# Substitutions in a nanobody designed against a Leptospira HicB-like antitoxin

The target is the HicB-like antitoxin of toxin-antitoxin system domain-containing protein from Leptospira.

Target sequence: MISYPAILTEDKNEGGYTVEFPDLPGCITEGDTLEEALAFAKDALLLYLESIDSRKIKIPRPSERKGKNVFQIRPERKSGLRFS

Starting nanobody, numbered sequentially: QVQLVESGGGLVQAGGSLRLSCAASGNLAFFRKYGWYRQTPGSQRELVATISSMRGSDAGNTNYVDSVKGRFTISGDNAKNTVYLQMSSLKPEDTAVYYCNLSQRLSSSLPREDYWGQGTQVTVSS

Modelled complex:
Amino acid sequence: MISYPAILTEDKNEGGYTVEFPDLPGCITEGDTLEEALAFAKDALLLYLESIDSRKIKIPRPSERKGKNVFQIRPERKSGLRFS
Amino acid sequence: QVQLVESGGGLVQAGGSLRLSCAASGNLAFFRKYGWYRQTPGSQRELVATISSMRGSDAGNTNYVDSVKGRFTISGDNAKNTVYLQMSSLKPEDTAVYYCNLSQRLSSSLPREDYWGQGTQVTVSS
């Protein structure tokens, strides 16, 4: 099961977290809490990969990222995605 | 740079149904959160339902205020950039102006954007 690094940035003024996938341009979401942001990150990743797969765009390989604000996110679907 | 156009409001008898639509256009982010809010005169605008998926995913990306659970359903049509609110078992207390909201972030370094439609009146007669 392949995972992608997600960078979570806390919004210190309004609270909550912005989620960004460095390997997936435009795959940005947010949540009010860390747990919500991670849950939405999972959904965002799945939908983004399904969208680019349906458009026959090659799915980018995950890069290696380190940091306390970096989380490894895995799509939940079983082997239904096609990598082209 | 985003426009929201609501439609589908009107007068309906208690127990009836209506379907509201909200069509979005302009500079839309790939991921965006839609919401339906409602307001009666003299009150603050209240949240009714939200959907955080581009396609109305079954993955639990919807939320409802308790007073409409089981009666209202929010859904989306990604091809049309449109979100819907299916309202059933309508009560007189559901009478309000219903507003569509879109919340999005175009990049992690930019502030969150919020857009609102002009509203559509829903009136439920007893």

None of these binders has been made or assayed, and all structures and outcomes are computed predictions.

## Mutant 1

With arginine in place of Ser52 and tyrosine in place of Arg105, predicted affinity stays about level with the starting design, which remains the reference. In CDR2, where serine has no steady contact, Arg52 forms a salt bridge with target Asp32, hydrogen-bonds to the Glu30 backbone and lies against Glu30 and Phe40. In CDR3, position 105 trades a salt bridge with target Glu30 for packing against Thr18 and Ile28. The nanobody shifts, bringing its Arg55 near the target's Arg55, so repulsion and the lost bridge may offset the gains.

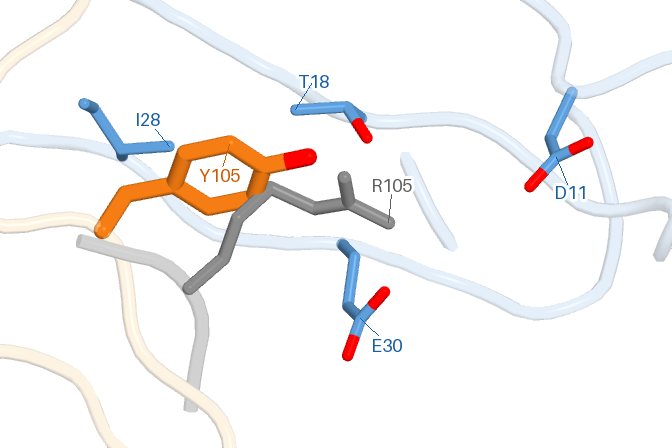
Tyrosine (orange) in place of Arg105 (gray), with target Asp11, Thr18, Ile28 and Glu30 (blue). The close-ups each come from a single predicted structure, whose polar contacts are dashed; some don't hold up in repeat predictions, and the text doesn't count them.

## Mutant 2

If the binder takes on isoleucine in place of both Ser103 and Arg112, its engagement is predicted to be impaired. In the reference, these CDR3 residues offer only a glancing contact between Arg112 and target Glu30. The mutant cannot be placed reliably, and the contacts do not explain the loss.

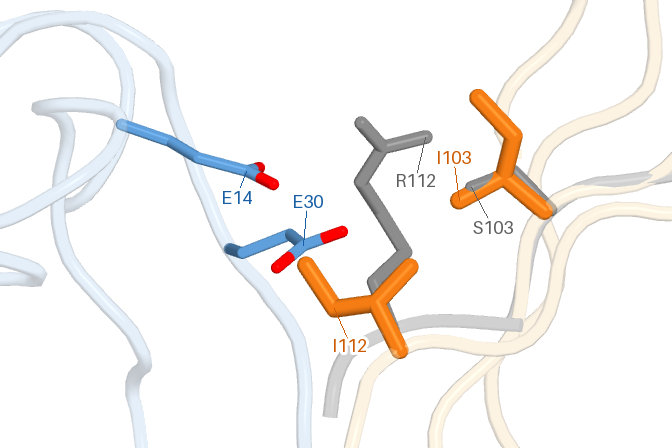
Isoleucine in place of Ser103 and Arg112, overlaid on the reference pose, with target Glu14 and Glu30.

## Mutant 3

When leucine in place of Arg105 and serine in place of Arg112 are introduced, predicted binding declines. No dependable pose emerges. Leucine cannot keep the salt bridge to target Glu30, and removing two positive charges plausibly suits this acidic surface poorly.

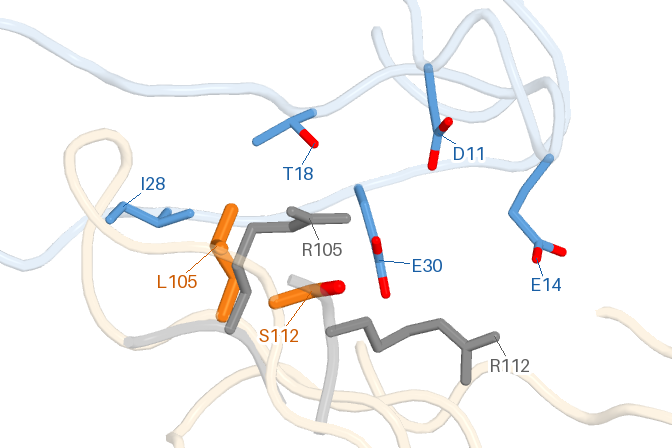
Leucine in place of Arg105 and serine in place of Arg112, with target Asp11, Glu14 and Glu30.

## Mutant 4

In a word, the prediction for arginine in place of Ser52 with phenylalanine in place of Gly56 is better. Neither original CDR2 residue touches the target consistently. Arg52 now reaches target Phe40, whose ring offers a broad surface for a long side chain, while Phe56 finds no steady partner. Their contributions cannot be separated, and both enter the reference.

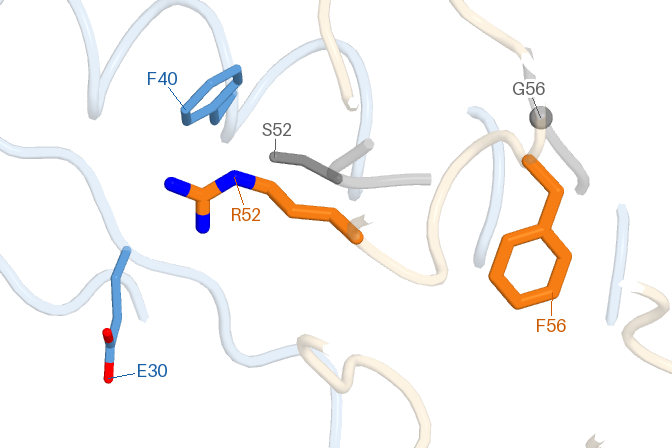
Arginine in place of Ser52 and phenylalanine in place of Gly56, with target Glu30 and Phe40.

## Mutant 5

For the mutant with histidine in place of Phe31, predicted affinity rises. This CDR1 phenylalanine lies against target Cys27, Ile28 and Ala44. Histidine instead hydrogen-bonds to target Thr29 and packs against Thr29, Glu30 and Phe40. A ring with polar nitrogens probably suits this strand because it can both pack and hydrogen-bond.

The pose also changes. Binder Arg52 gains a salt bridge with target Asp32, binder Phe56 meets target Ser51, and binder Phe30 leaves target Leu47 and Ser51 for Ala44. As the sole substitution, His31 accounts for the improvement, and it is carried forward.

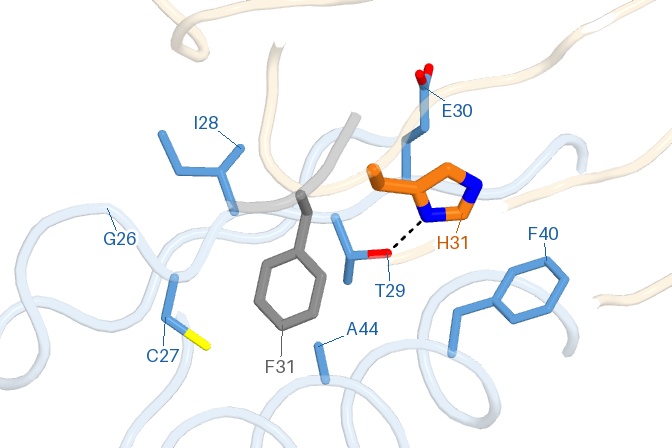
Histidine in place of Phe31, with target Ile28, Thr29, Glu30 and Phe40.

## Mutant 6

If tyrosine were put in place of Phe30 and threonine in place of Arg55, predicted binding would be severely compromised. In the reference, Phe30 of CDR1 sits among target Ile28, Ala44 and Tyr48, while Arg55 of CDR2 only grazes target Leu47. The mutant's placement is uncertain. An added hydroxyl may fit the hydrophobic patch poorly, although either substitution could be responsible.

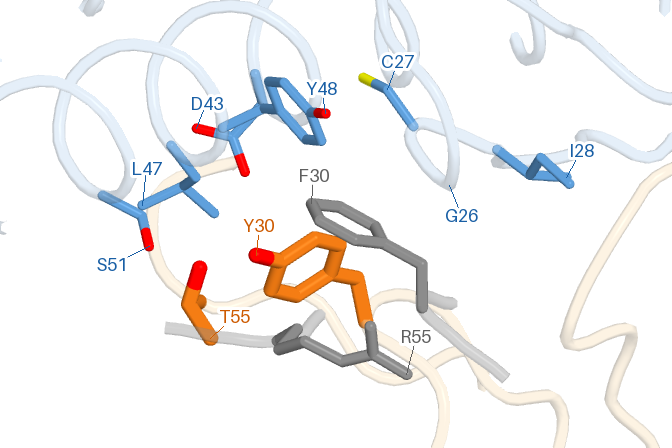
Tyrosine in place of Phe30 and threonine in place of Arg55, with target Ile28, Leu47 and Tyr48.

## Mutant 7

If the binder takes on tyrosine in place of Phe30 and serine in place of His31, its engagement is expected to be greatly impaired. Again, no reliable complex results. Besides any cost of the tyrosine, serine is probably too short to reproduce the histidine's contacts with target Thr29, Glu30 and Phe40.

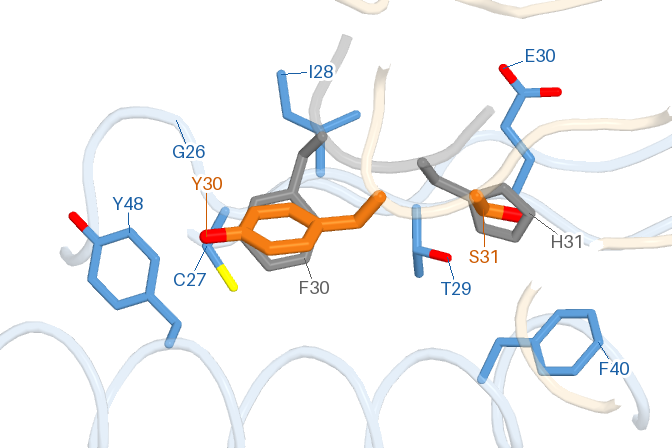
Tyrosine in place of Phe30 and serine in place of His31, with target Thr29, Phe40 and Tyr48.

## Mutant 8

When tyrosine in place of Arg105 and lysine in place of Arg112 are introduced, modelled binding improves. In the current reference, Arg105 forms a salt bridge with target Asp11 and a hydrogen bond with Thr18. Tyrosine hydrogen-bonds to Asp11 and rests against Asp11, Thr18 and Glu30. Position 112 gives up salt bridges with target Glu14 and Glu30 and simply packs against Glu14.

Target Glu30 now forms a salt bridge with binder Arg52 and a backbone hydrogen bond with binder His31, while binder Ser108 loses its packing on target Thr18. Both substitutions are kept. Tyr105 brings no net gain in mutant 1, so its value may depend on the surrounding residues.

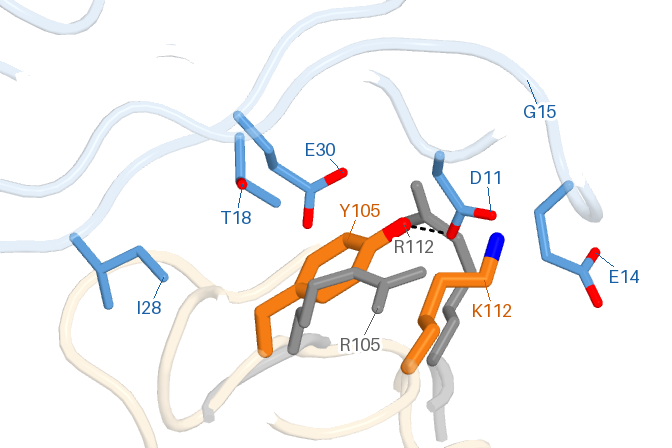
Tyrosine in place of Arg105 and lysine in place of Arg112, with target Asp11, Glu14, Thr18 and Glu30.

## Mutant 9

Summed up, the prediction for arginine in place of both Tyr105 and Ser107 is far worse. The ring lying against target Asp11, Thr18 and Glu30 is removed, and a bulky residue replaces a CDR3 serine that just brushes target Glu20 and Ile28. Without a trustworthy pose, lost packing and crowding remain only possible explanations.

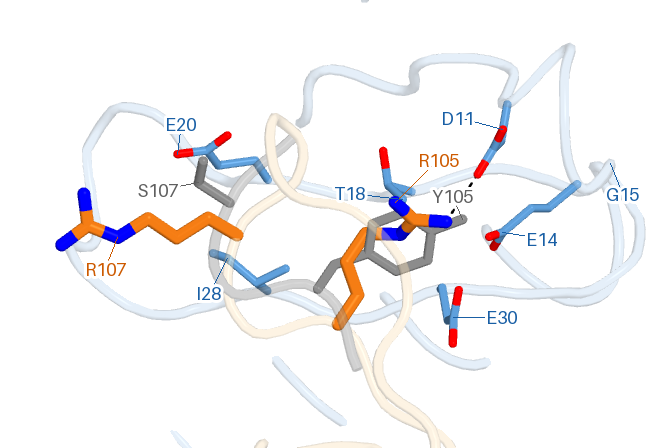
Arginine in place of Tyr105 and Ser107, with target Asp11, Thr18, Glu20 and Ile28.

## Mutant 10

If leucine were put in place of Phe30 and glutamate in place of Leu106, computed binding would be badly compromised. In the reference, Phe30 contacts target Ala44 and Tyr48, and Leu106 of CDR3 lightly touches target Ile28. The mutant has no well-defined placement. Leucine may cover the helix less fully, and glutamate may be repelled by the acidic target.

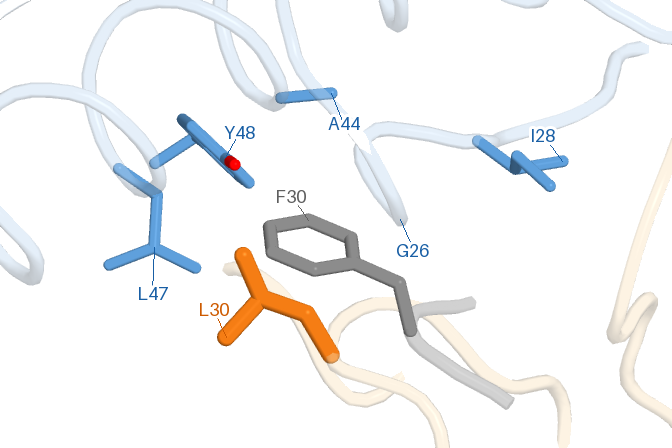
Leucine in place of Phe30, with target Ala44, Leu47 and Tyr48.

## Mutant 11

For the mutant with isoleucine in place of Met54 and glycine in place of Ser108, predicted affinity falls sharply. Met54 of CDR2 extends along the target helix over Phe40, Asp43, Ala44 and Leu47, and the shorter, branched isoleucine misses Asp43. In CDR3, glycine keeps the backbone hydrogen bond to target Glu20 but loses serine's side-chain bond and packing. Binder Phe56 and Ser57 also lose their helix contacts. These losses apparently outweigh gains at binder Phe30 and Lys112.

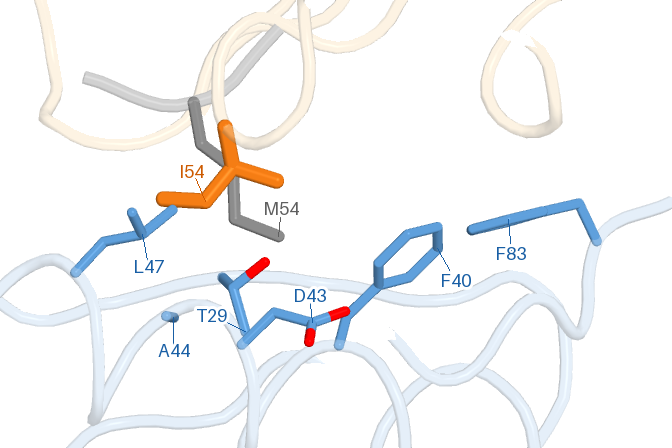
Isoleucine in place of Met54, with target Phe40, Asp43, Ala44 and Leu47.

## Mutant 12

If the binder takes on serine in place of Arg52 and arginine in place of Tyr105, its engagement is predicted to be strongly impaired. These reversions remove the Arg52 salt bridges to target Glu30 and Asp32, along with the ring that lies against target Asp11 and Thr18. Weakening CDR2 and CDR3 together may be why no convincing pose is found.

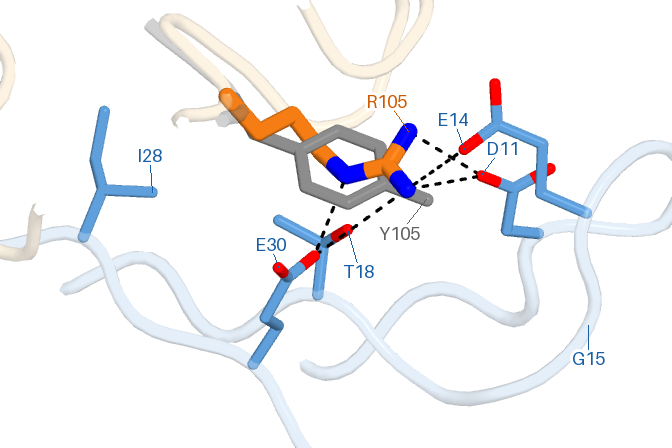
Arginine in place of Tyr105, with target Asp11, Thr18 and Glu30.

## Mutant 13

When methionine in place of Phe30 and glutamine in place of Ser108 are introduced, predicted binding declines. Methionine retains contact with target Ala44 and Tyr48. Glutamine loses serine's side-chain hydrogen bond to target Glu20 but forms others with Thr9, Thr18 and the backbone of Ile7 and Thr18. The nanobody moves, and its Phe56, Ser57 and framework Asn61 lose their packing against the target helix. The added polar contacts seem not to repay that loss.

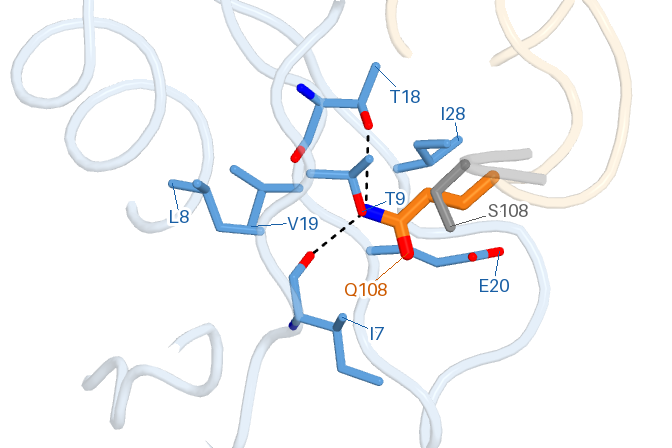
Glutamine in place of Ser108, with target Ile7, Thr9, Thr18 and Glu20.

## Mutant 14

In brief, the prediction for glutamate in place of Phe56 with phenylalanine in place of Ser103 is much worse. In the reference, Phe56 rests on target Ser51, and Ser103 skims target Glu30. The mutant cannot be positioned with confidence. Losing a ring beside the helix and adding one beside an acidic residue could each be costly.

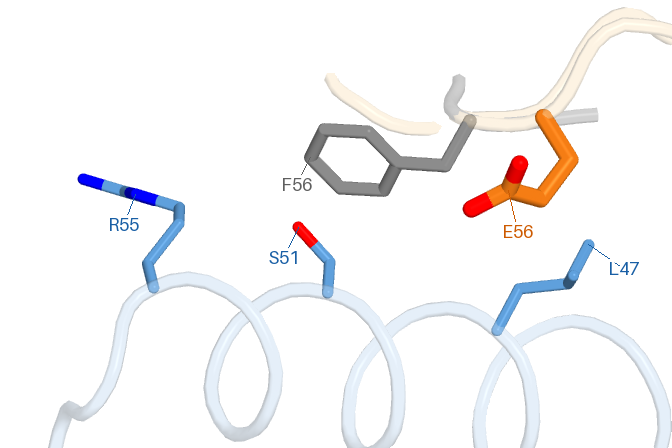
Glutamate in place of Phe56, with target Leu47, Ser51 and Arg55.

## Mutant 15

If serine were put in place of Ala29 and phenylalanine in place of His31, modelled binding would be heavily compromised. Ser29 of CDR1 makes only marginal contact with target Ile28, where alanine has no steady partner. Phe31 cannot hydrogen-bond to target Thr29 or Glu30, and settles against Ile28, Thr29, Ala44 and Leu47 as the pose shifts. Binder Phe30, Met54 and Phe56 each give up a helix contact. The result agrees with the preference for histidine in mutant 5.

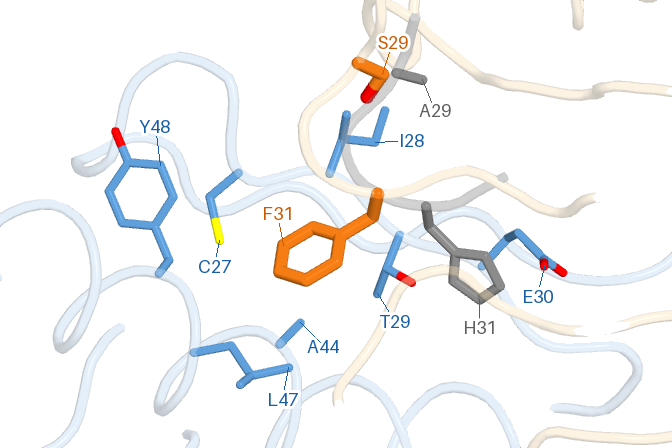
Serine in place of Ala29 and phenylalanine in place of His31, with target Ile28, Thr29, Ala44 and Leu47.

## Mutant 16

For the mutant with methionine in place of Ser57 and arginine in place of Ser107, predicted affinity falls steeply. Ser57 of CDR2 lies against target Leu47, and Ser107 sits at the fringe of target Glu20 and Ile28. One or both sites may lack room for a long side chain, but the mutant's pose is too uncertain to confirm this.

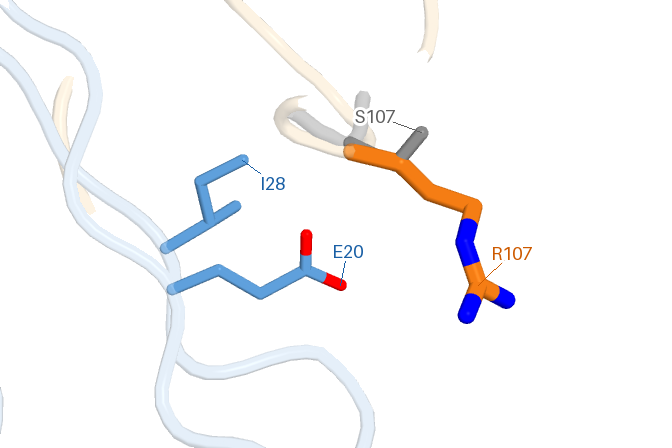
Arginine in place of Ser107, with target Glu20 and Ile28.

## Mutant 17

If the binder takes on phenylalanine in place of His31 and arginine in place of Tyr105, its engagement is expected to be severely impaired. Position 31 exchanges its hydrogen bonds for hydrophobic contacts with target Cys27, Ile28, Ala44 and Leu47. In the altered pose, Arg105 scarcely reaches the tyrosine's target partners Asp11 and Thr18, and binder Arg52 loses its bridge to target Glu30. The polar network appears to loosen across all three loops.

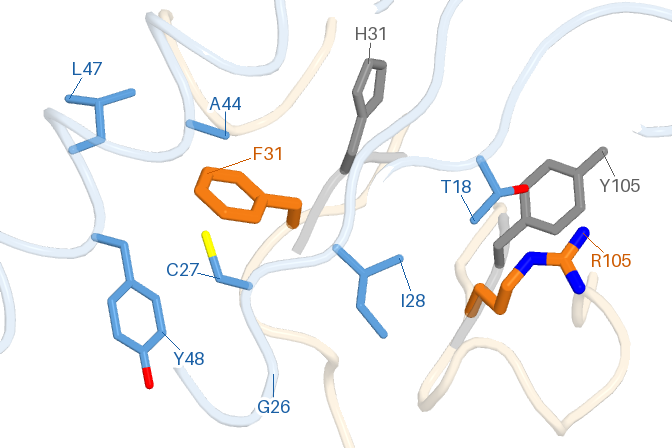
Phenylalanine in place of His31 and arginine in place of Tyr105, with target Thr18, Cys27, Ile28 and Ala44.

## Mutant 18

When threonine in place of Leu110 and lysine in place of Asp114 are introduced, predicted binding improves. Neither original CDR3 residue has a steady target contact, nor does Thr110. Lys114 forms a salt bridge with target Glu14, although binder His31 loses its bond to the target Glu30 backbone. Charge reversal beside an acidic loop is a plausible cause, but it is not tested alone. Both substitutions join the reference.

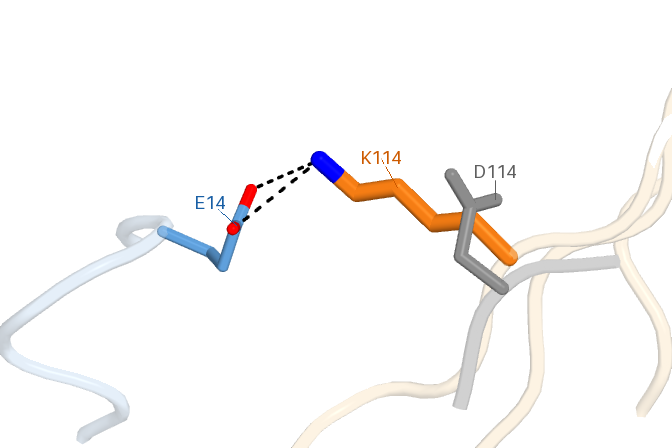
Lysine in place of Asp114, with target Glu14.

## Mutant 19

Put briefly, the prediction for arginine in place of Tyr105 with glycine in place of Ser108 is far worse. Arginine replaces the ring's contacts on target Asp11 and Glu30 with salt bridges, and binder Lys33 and Arg52 gain bridges to target Asp32 and Glu36, respectively. However, glycine keeps only the backbone bond to target Glu20, binder Phe30 leaves target Tyr48, and binder Lys112 leaves target Glu14. Extra charge pairs apparently cannot replace a close fit.

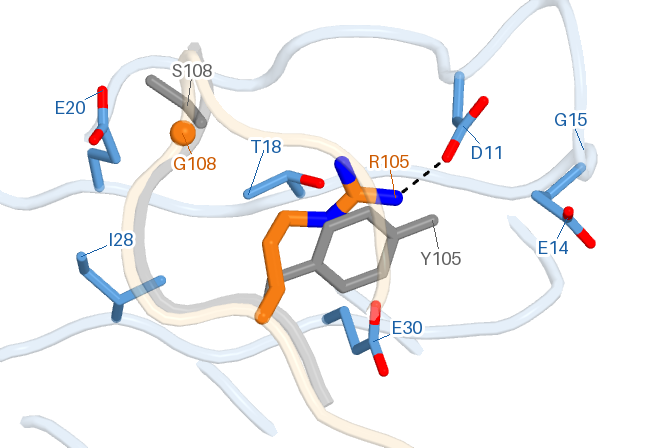
Arginine in place of Tyr105 and glycine in place of Ser108, with target Asp11, Thr18, Glu20 and Glu30.

## The resulting design and what the predictions favor

The best design is mutant 18, which carries His31, Arg52, Phe56, Tyr105, Thr110, Lys112 and Lys114. It is predicted to bind far better than the starting nanobody, and its interface is modelled with confidence.

Final sequence: QVQLVESGGGLVQAGGSLRLSCAASGNLAFHRKYGWYRQTPGSQRELVATIRSMRFSDAGNTNYVDSVKGRFTISGDNAKNTVYLQMSSLKPEDTAVYYCNLSQYLSSSTPKEKYWGQGTQVTVSS

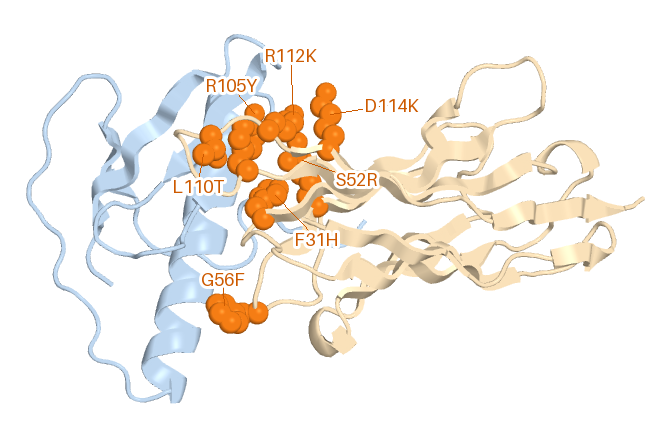
The final complex, with the target pale blue, the binder pale orange and the side chains that differ from the start as orange spheres.

The predictions favor a binder that packs against the target helix from Phe40 to Ser51 while making polar contacts with the neighboring strands. On the binder, Phe30, Met54, Phe56 and Ser57 cover that helix, helped by Asn61, which also hydrogen-bonds to the target Gly80 backbone. Position 31 links helix and strand, and its preference for a hydrogen-bonding histidine over phenylalanine is the only one isolated by a single substitution.

The target's acidic residues appear to need particular partners. The favored arrangement sets binder Arg52 against target Glu30 and Asp32, binder Lys112 and Lys114 beside target Glu14, binder Tyr105 against target Asp11, and binder Ser108 against target Glu20.

The paired substitutions argue, less directly, against replacing binder Phe30 or Met54, enlarging the serines at 57, 103, 107 and 108, removing the Ser108 side chain, or adding glutamate at 56 or 106. Despite the target's acidity, every mutant that returns Tyr105 to arginine fares far worse. The predictions thus favor positive charge where it adds to the existing packing and hydrogen bonds without displacing them.